The nanobody covers a helical surface on the S23 ribosomal protein from Mesotoga, where nonpolar side chains lie among acidic and basic ones. All structures and binding outcomes described here come from computation, and none has been measured.

The target sequence is: MEFKNLIIWQKAVELAESVYSLIHKFPSFETFGLGNQLRKASVSIPSNIAEGSARGHAKEYIQFLYQSRGSLAEVITQVELAMKFGYAEASETLKIDALCVELSKMINLTITSLKSKLVRS

The starting nanobody is: QVQLVETGGGLVQPGGSLKLSCAASGSIFSAYGMGWYRQAPGKQRELVATMSTLGSADSEDSVKGRFTISRDNAKNTVYLQMNSLKPEDTAVYYCNALRLLSPGSNYWGQGTQVTVSS

Here is the predicted structure of the unmutated complex.
Amino acid sequence: MEFKNLIIWQKAVELAESVYSLIHKFPSFETFGLGNQLRKASVSIPSNIAEGSARGHAKEYIQFLYQSRGSLAEVITQVELAMKFGYAEASETLKIDALCVELSKMINLTITSLKSKLVRS
Amino acid sequence: QVQLVETGGGLVQPGGSLKLSCAASGSIFSAYGMGWYRQAPGKQRELVATMSTLGSADSEDSVKGRFTISRDNAKNTVYLQMNSLKPEDTAVYYCNALRLLSPGSNYWGQGTQVTVSS
Repeated sequence: MEFKNLIIWQKAVELAESVYSLIHKFPSFETFGLGNQLRKASVSIPSNIAEGSARGHAKEYIQFLYQSRGSLAEVITQVELAMKFGYAEASETLKIDALCVELSKMINLTITSLKSKLVRS
Repeated sequence: QVQLVETGGGLVQPGGSLKLSCAASGSIFSAYGMGWYRQAPGKQRELVATMSTLGSADSEDSVKGRFTISRDNAKNTVYLQMNSLKPEDTAVYYCNALRLLSPGSNYWGQGTQVTVSS
């Protein structure tokens, strides 16, 4: 199946879009600082989902999902920092928070499902 | 300060219906994702349904087609409509509010008992 049909991938792309919108509000001195870090982390989530699903092996897919989960933790941390630094208000992060909650659940569920299939075989 | 109050539990016969309610503060309702969990005797607490801050609703496969989460923005309340109830649905049902980013937390109500038996 083409990875673009995966709900988990679609939600990860939505998160990246929301993160990019938030970064537009950052001061220019953060372009290569927090802004750059946050862009990279947000892009890595859907990228690792797509690469893992395309490889066709459950063990590899699990490894790429762990990488996406790590990048998701980076996004959460860096958006938190943006709020503490005054670059974003809490009200401006509602969609990002909702997507992070959804993605965390989907990634964990997918990992559990893939591990369960490996044990049965 | 966050408070979640569940109501609507009770005893019902198999095939019956119940509607659970969870009243939340306005700040919780607008900023937190809401969910319903249940814990049957001797089992782990499990997710039943979720409602995102953006209004996206989902029910878990074990109850899909029978349970529906919904919200009333005017009353800052989320609901769990439970239809076609089975003895296996007997559990304490908990309301949950979750936000990861500050000023976020993971809040739980006290729970409401649902018992399905003849």

Residues are numbered sequentially along each chain, without an antibody numbering scheme. At the start, most of the contact comes from CDR3, the nanobody's third binding loop, whose residues L98 to S102 lie across the target's I76, V79, E80, M83, T93, D97, C100 and V101. In CDR2, L54 rests against the target's K95. Each trial makes one mutation in the best design so far and is compared with that design.

The first trial, T50→I, is predicted to stabilize the complex. In CDR2, threonine only grazes the target's K105, whereas isoleucine lies against E102, K105 and M106. The larger, nonpolar side chain probably suits the methionine and the carbon stems of the two charged residues. Elsewhere, the binder loses its contacts with the target's T93 but gains hydrogen bonds to K11 and K105. The mutation is kept.

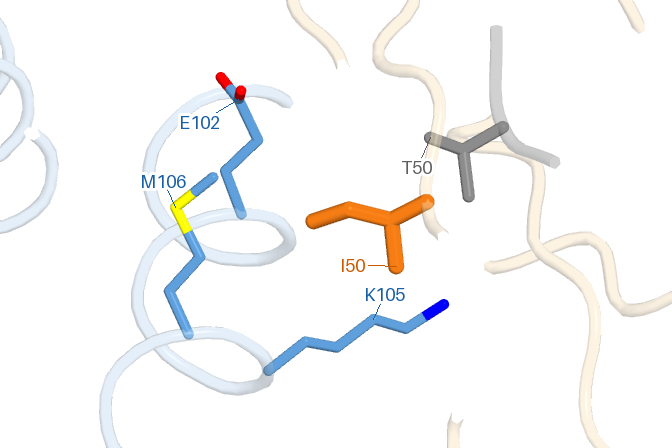
T50→I beside the target's E102, K105 and M106, with the old side chain in gray, the new one in orange and target residues in blue. The close-ups each come from a single predicted structure, whose polar contacts are dashed; some don't hold up in repeat predictions, and the text doesn't count them.

With R99→Y, predicted affinity falls sharply. This CDR3 arginine lies against the target's D97, and with tyrosine the nanobody cannot be placed reliably on the target. A rigid, neutral ring may be a poor substitute for a flexible, positive side chain beside an aspartate. Arginine stays.

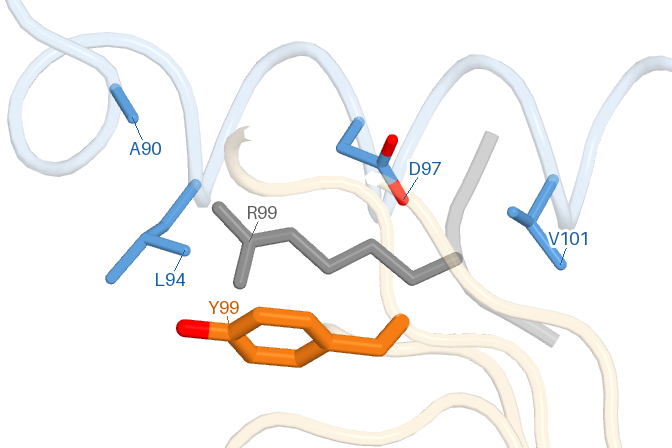
R99→Y laid onto the earlier design's pose, with the target's A90, L94, D97 and V101.

The L98→V variant is predicted to bind worse and is dropped. Both side chains touch the target's V101 from CDR3, so the contacts do not explain the difference. Valine is a carbon shorter and may cover that nonpolar spot less fully.

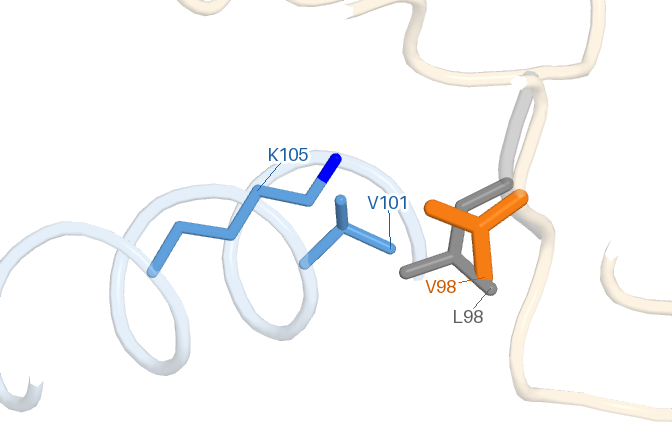
L98→V with the target's V101 and K105.

R99→S is predicted to destabilize the complex greatly. The arginine that rests on the target's D97 gives way to a short polar residue, and the binding position becomes uncertain. Since serine fails as tyrosine does, excess bulk cannot be the whole explanation, and the lost reach or charge may matter more.

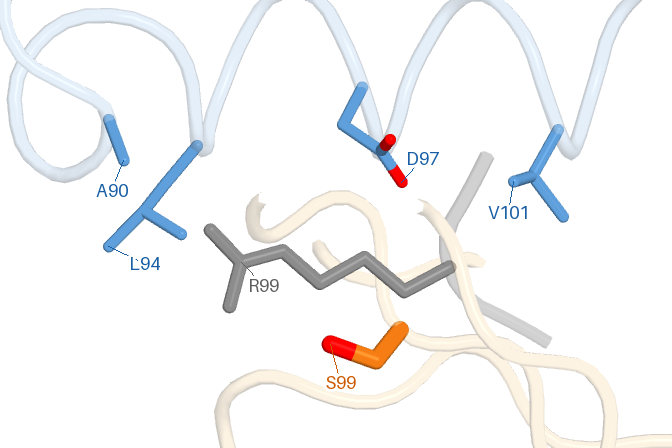
R99→S overlaid on the earlier design's pose, near the target's A90, L94, D97 and V101.

For R99→G, the predicted effect is strongly negative. Glycine removes the side chain beside the target's D97 and loosens the backbone, and again no reliable arrangement of the two proteins emerges. Aromatic, small polar and absent side chains all fare badly here, which suggests a specific need for arginine's properties.

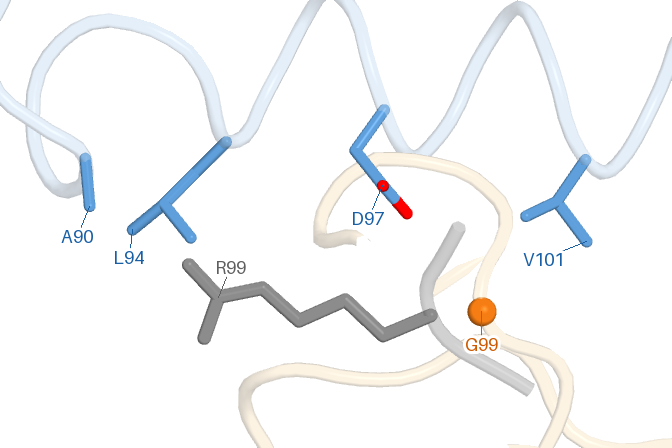
R99→G placed on the earlier design's pose, with the target's A90, L94, D97 and V101.

Predicted affinity drops steeply with S102→I. This CDR3 serine hydrogen-bonds to the target's E80 through both backbone and side chain. Isoleucine has no hydroxyl to offer and keeps no lasting contact, while the binder's neighboring L101 also leaves E80. A new salt bridge from the binder's R99 to the target's D97 does not compensate, and serine is retained.

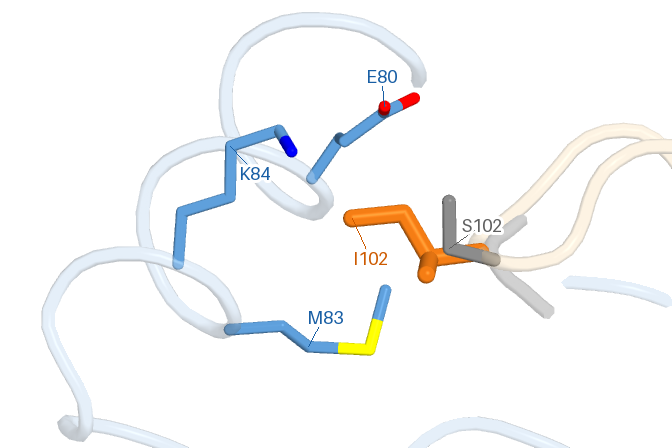
S102→I with the target's E80, M83 and K84.

S56→P leaves predicted affinity about the same. The CDR2 serine forms hydrogen bonds with the target's K11 and E102. Proline gives these up, and the binder's L47 loses touch with the target's L109. The bonds may add little because water can satisfy the same groups. With no gain, the design keeps serine.

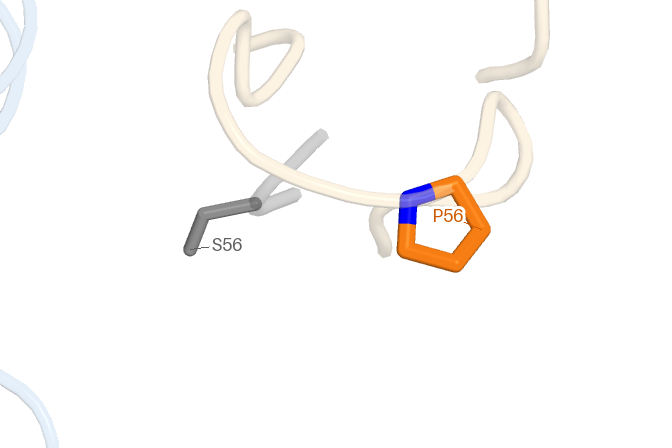
S56→P with the old binder laid onto the new pose, where no target residue is close enough to be drawn.

L101→I is predicted to destabilize the complex. Leucine reaches from CDR3 to the target's I76, V79, E80, M83 and D97. Isoleucine keeps V79 and D97, including the backbone hydrogen bond to D97, and picks up I96, but loses I76, E80 and M83. The two residues are isomers, so shape is the likely issue: isoleucine branches closer to the backbone. Leucine remains.

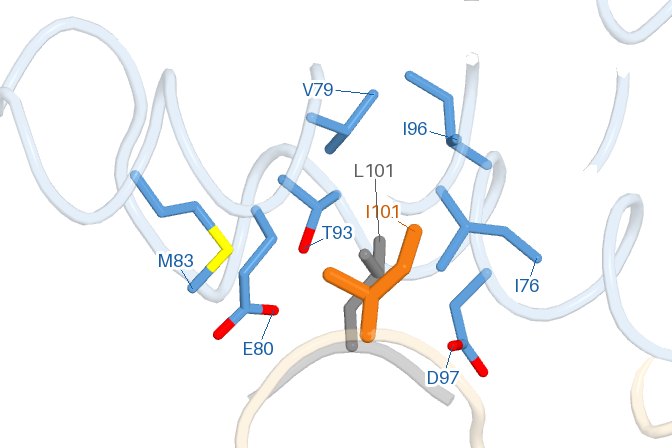
L101→I among the target's I76, V79, E80, M83, T93, I96 and D97.

The predicted effect of L98→Q is negative. Where leucine sits against the target's V101, glutamine only brushes V101 and K105, and contacts gained elsewhere do not rescue it. Taken with the valine result, this suggests that the position needs both nonpolar character and enough length.

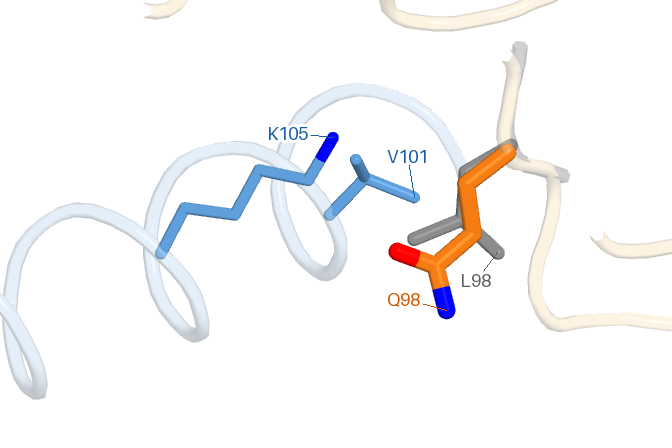
L98→Q near the target's V101 and K105.

With L100→W, the nanobody is predicted to bind far worse. This CDR3 leucine contacts the target's C100 and V101 while its backbone hydrogen-bonds to D97. The tryptophan variant has no dependable docked position, perhaps because the double ring is too large to fit with that bond in place. It is discarded.

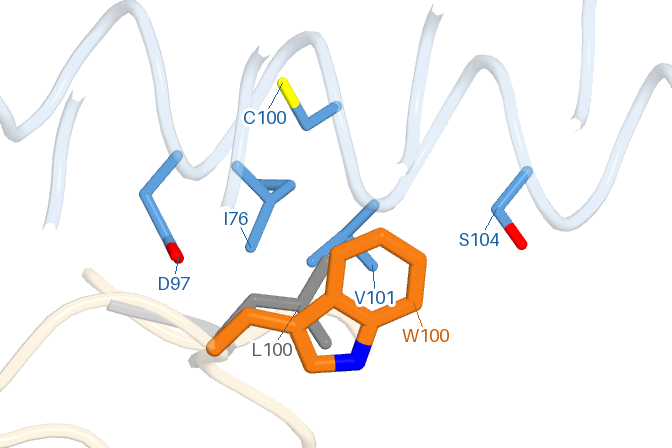
L100→W with the target's I76, D97, C100, V101 and S104.

Predicted affinity falls with S102→K. Lysine might seem a natural partner for the target's E80, but it loses serine's hydrogen bonds to that residue and only skims D97. The binder's L101 also loses contact with the target's E80 and M83. As with isoleucine, a larger side chain seems unable to reproduce serine's close polar fit.

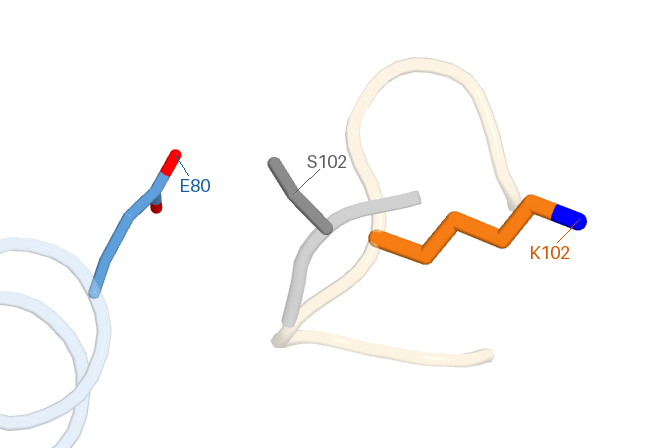
S102→K beside the target's E80.

D58→T is predicted to bind better. In CDR2, aspartate lies against the target's M106, which threonine touches only lightly, and the binder's L101 loses contact with the target's E80. Added contact therefore does not explain the gain. One possibility is that a neutral side chain is easier to shield from water beside a methionine than a charged one. This becomes the best design so far.

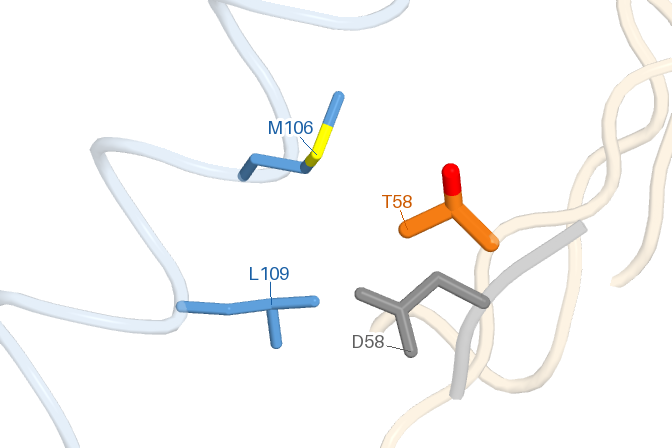
D58→T with the target's M106 and L109.

With G33→S, predicted affinity rises. This CDR1 glycine has no persistent contact, whereas serine reaches the target's V101. The binder's S52 also comes against the target's A98, although the hydrogen bond from the binder's S56 to the target's E102 is lost. A small side chain may fill a gap or steady the loop. Serine is carried forward alongside I50 and T58.

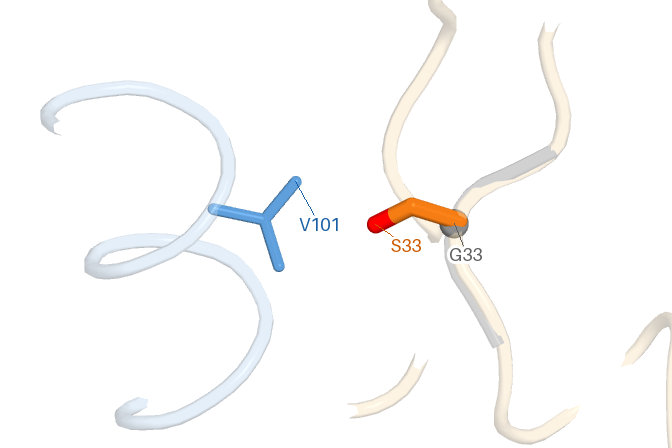
G33→S next to the target's V101.

T58→W is predicted to destabilize the complex severely. In the best design so far, the threonine sits against the target's K105 and M106, and with tryptophan the nanobody finds no well-defined placement. Removing aspartate's charge is apparently not enough: the side chain probably has to stay compact too. Threonine stays.

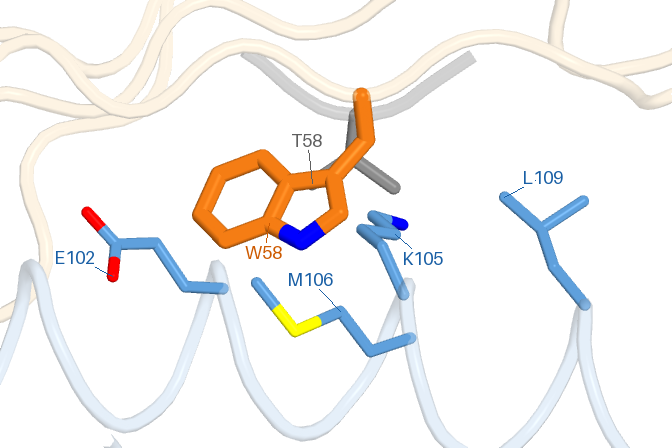
T58→W laid onto the earlier design's pose, with the target's E102, K105, M106 and L109.

L54→I has a negative predicted effect and is set aside. Both residues contact the target's K95, A98 and L99 from CDR2. Elsewhere, the binder gains hydrogen bonds to the target's K11 and T93, while its T58 loses touch with the target's M106. These changes give no clear explanation, though the altered branching may shift the loop.

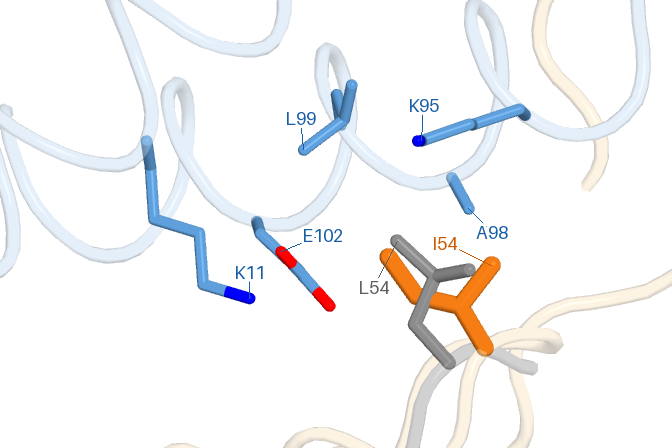
L54→I among the target's K11, K95, A98, L99 and E102.

S33→A makes little difference to predicted binding. Alanine touches the target's V101 as serine does, although the binder's S52 loses contact with the target's A98. The advantage over glycine thus seems to come from having a small side chain, with the hydroxyl dispensable. The design keeps serine.

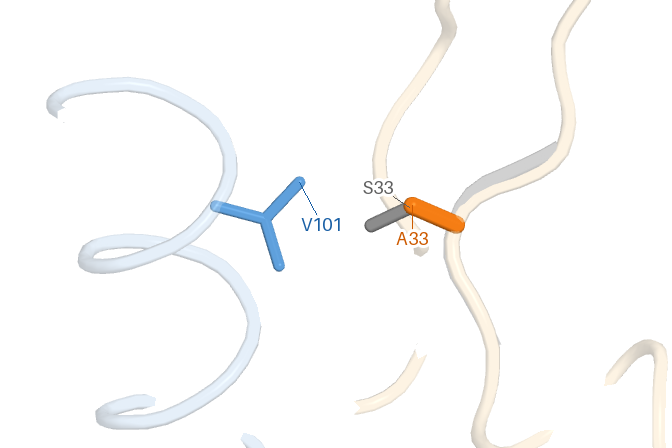
S33→A next to the target's V101.

The predicted effect of L100→F is neutral. Phenylalanine preserves leucine's contacts with the target's C100 and V101 and the backbone hydrogen bond to D97, and it adds I76 and S104. The site appears to accommodate a single ring, unlike tryptophan's double one, but the extra contacts bring no predicted benefit. Leucine stays.

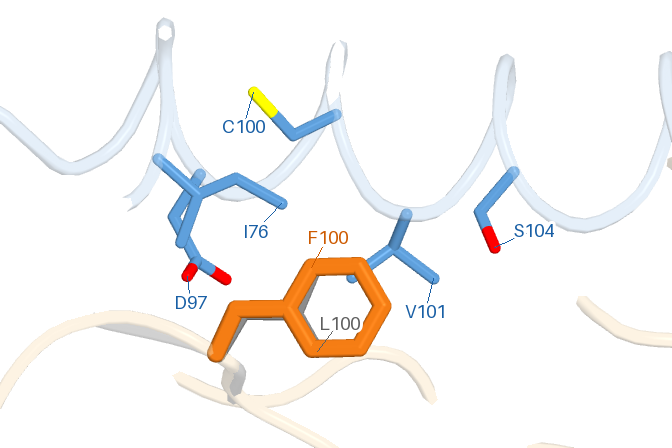
L100→F with the target's I76, D97, C100, V101 and S104.

The L101→F variant is predicted to bind worse. Phenylalanine keeps all of leucine's partners and adds the target's E80 and I96. However, the binder's R99 loses both its contact with the target's D97 and its hydrogen bond to the backbone of A90, and the binder's T58 parts from the target's M106. The ring may gain its contacts by displacing other parts of the interface, and it is not kept.

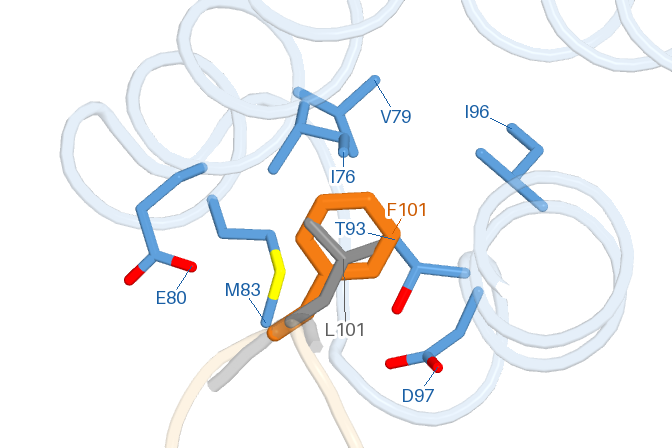
L101→F among the target's I76, V79, E80, M83, T93, I96 and D97.

The best design overall carries G33→S + T50→I + D58→T. It is predicted to bind far better than the starting nanobody, and its interface is modelled with confidence.

The final sequence is: QVQLVETGGGLVQPGGSLKLSCAASGSIFSAYSMGWYRQAPGKQRELVAIMSTLGSATSEDSVKGRFTISRDNAKNTVYLQMNSLKPEDTAVYYCNALRLLSPGSNYWGQGTQVTVSS

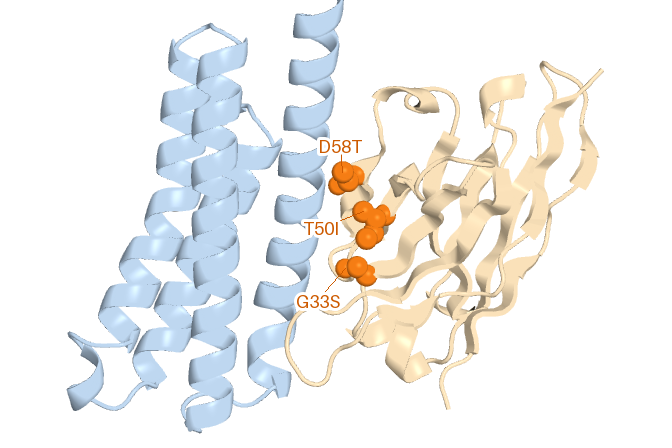
The whole final complex, with the target in pale blue, the binder in pale orange and the side chains that differ from the start as orange spheres.

On this target, the predictions favor keeping the CDR3 core intact. The binder's L98 covers the target's V101, and position 100 takes leucine or phenylalanine against the target's C100 and V101. Leucine is preferred at 101, facing the target's I76, V79 and M83, and the backbones of binder residues 100 and 101 both hydrogen-bond to the target's D97. On either side, the binder's R99 supplies a long, positive side chain near the target's D97 and A90, and its S102 supplies a small hydrogen-bond donor for the target's E80.

Around that core, the predictions favor modest side chains: serine or alanine at binder position 33, isoleucine at 50, leucine at 54 and a compact, neutral threonine at 58. In the final model, the framework residues Y37, L47 and D61 extend the interface to the target's K105, L109 and S113, though their contribution is untested. The predictions argue against replacing the binder's R99, enlarging its S102, placing tryptophan at 58 or 100, or exchanging the leucines at 54, 98 and 101 for residues that branch next to the backbone. Extra contacts alone do not ensure better predicted binding, especially when they come at the expense of existing ones.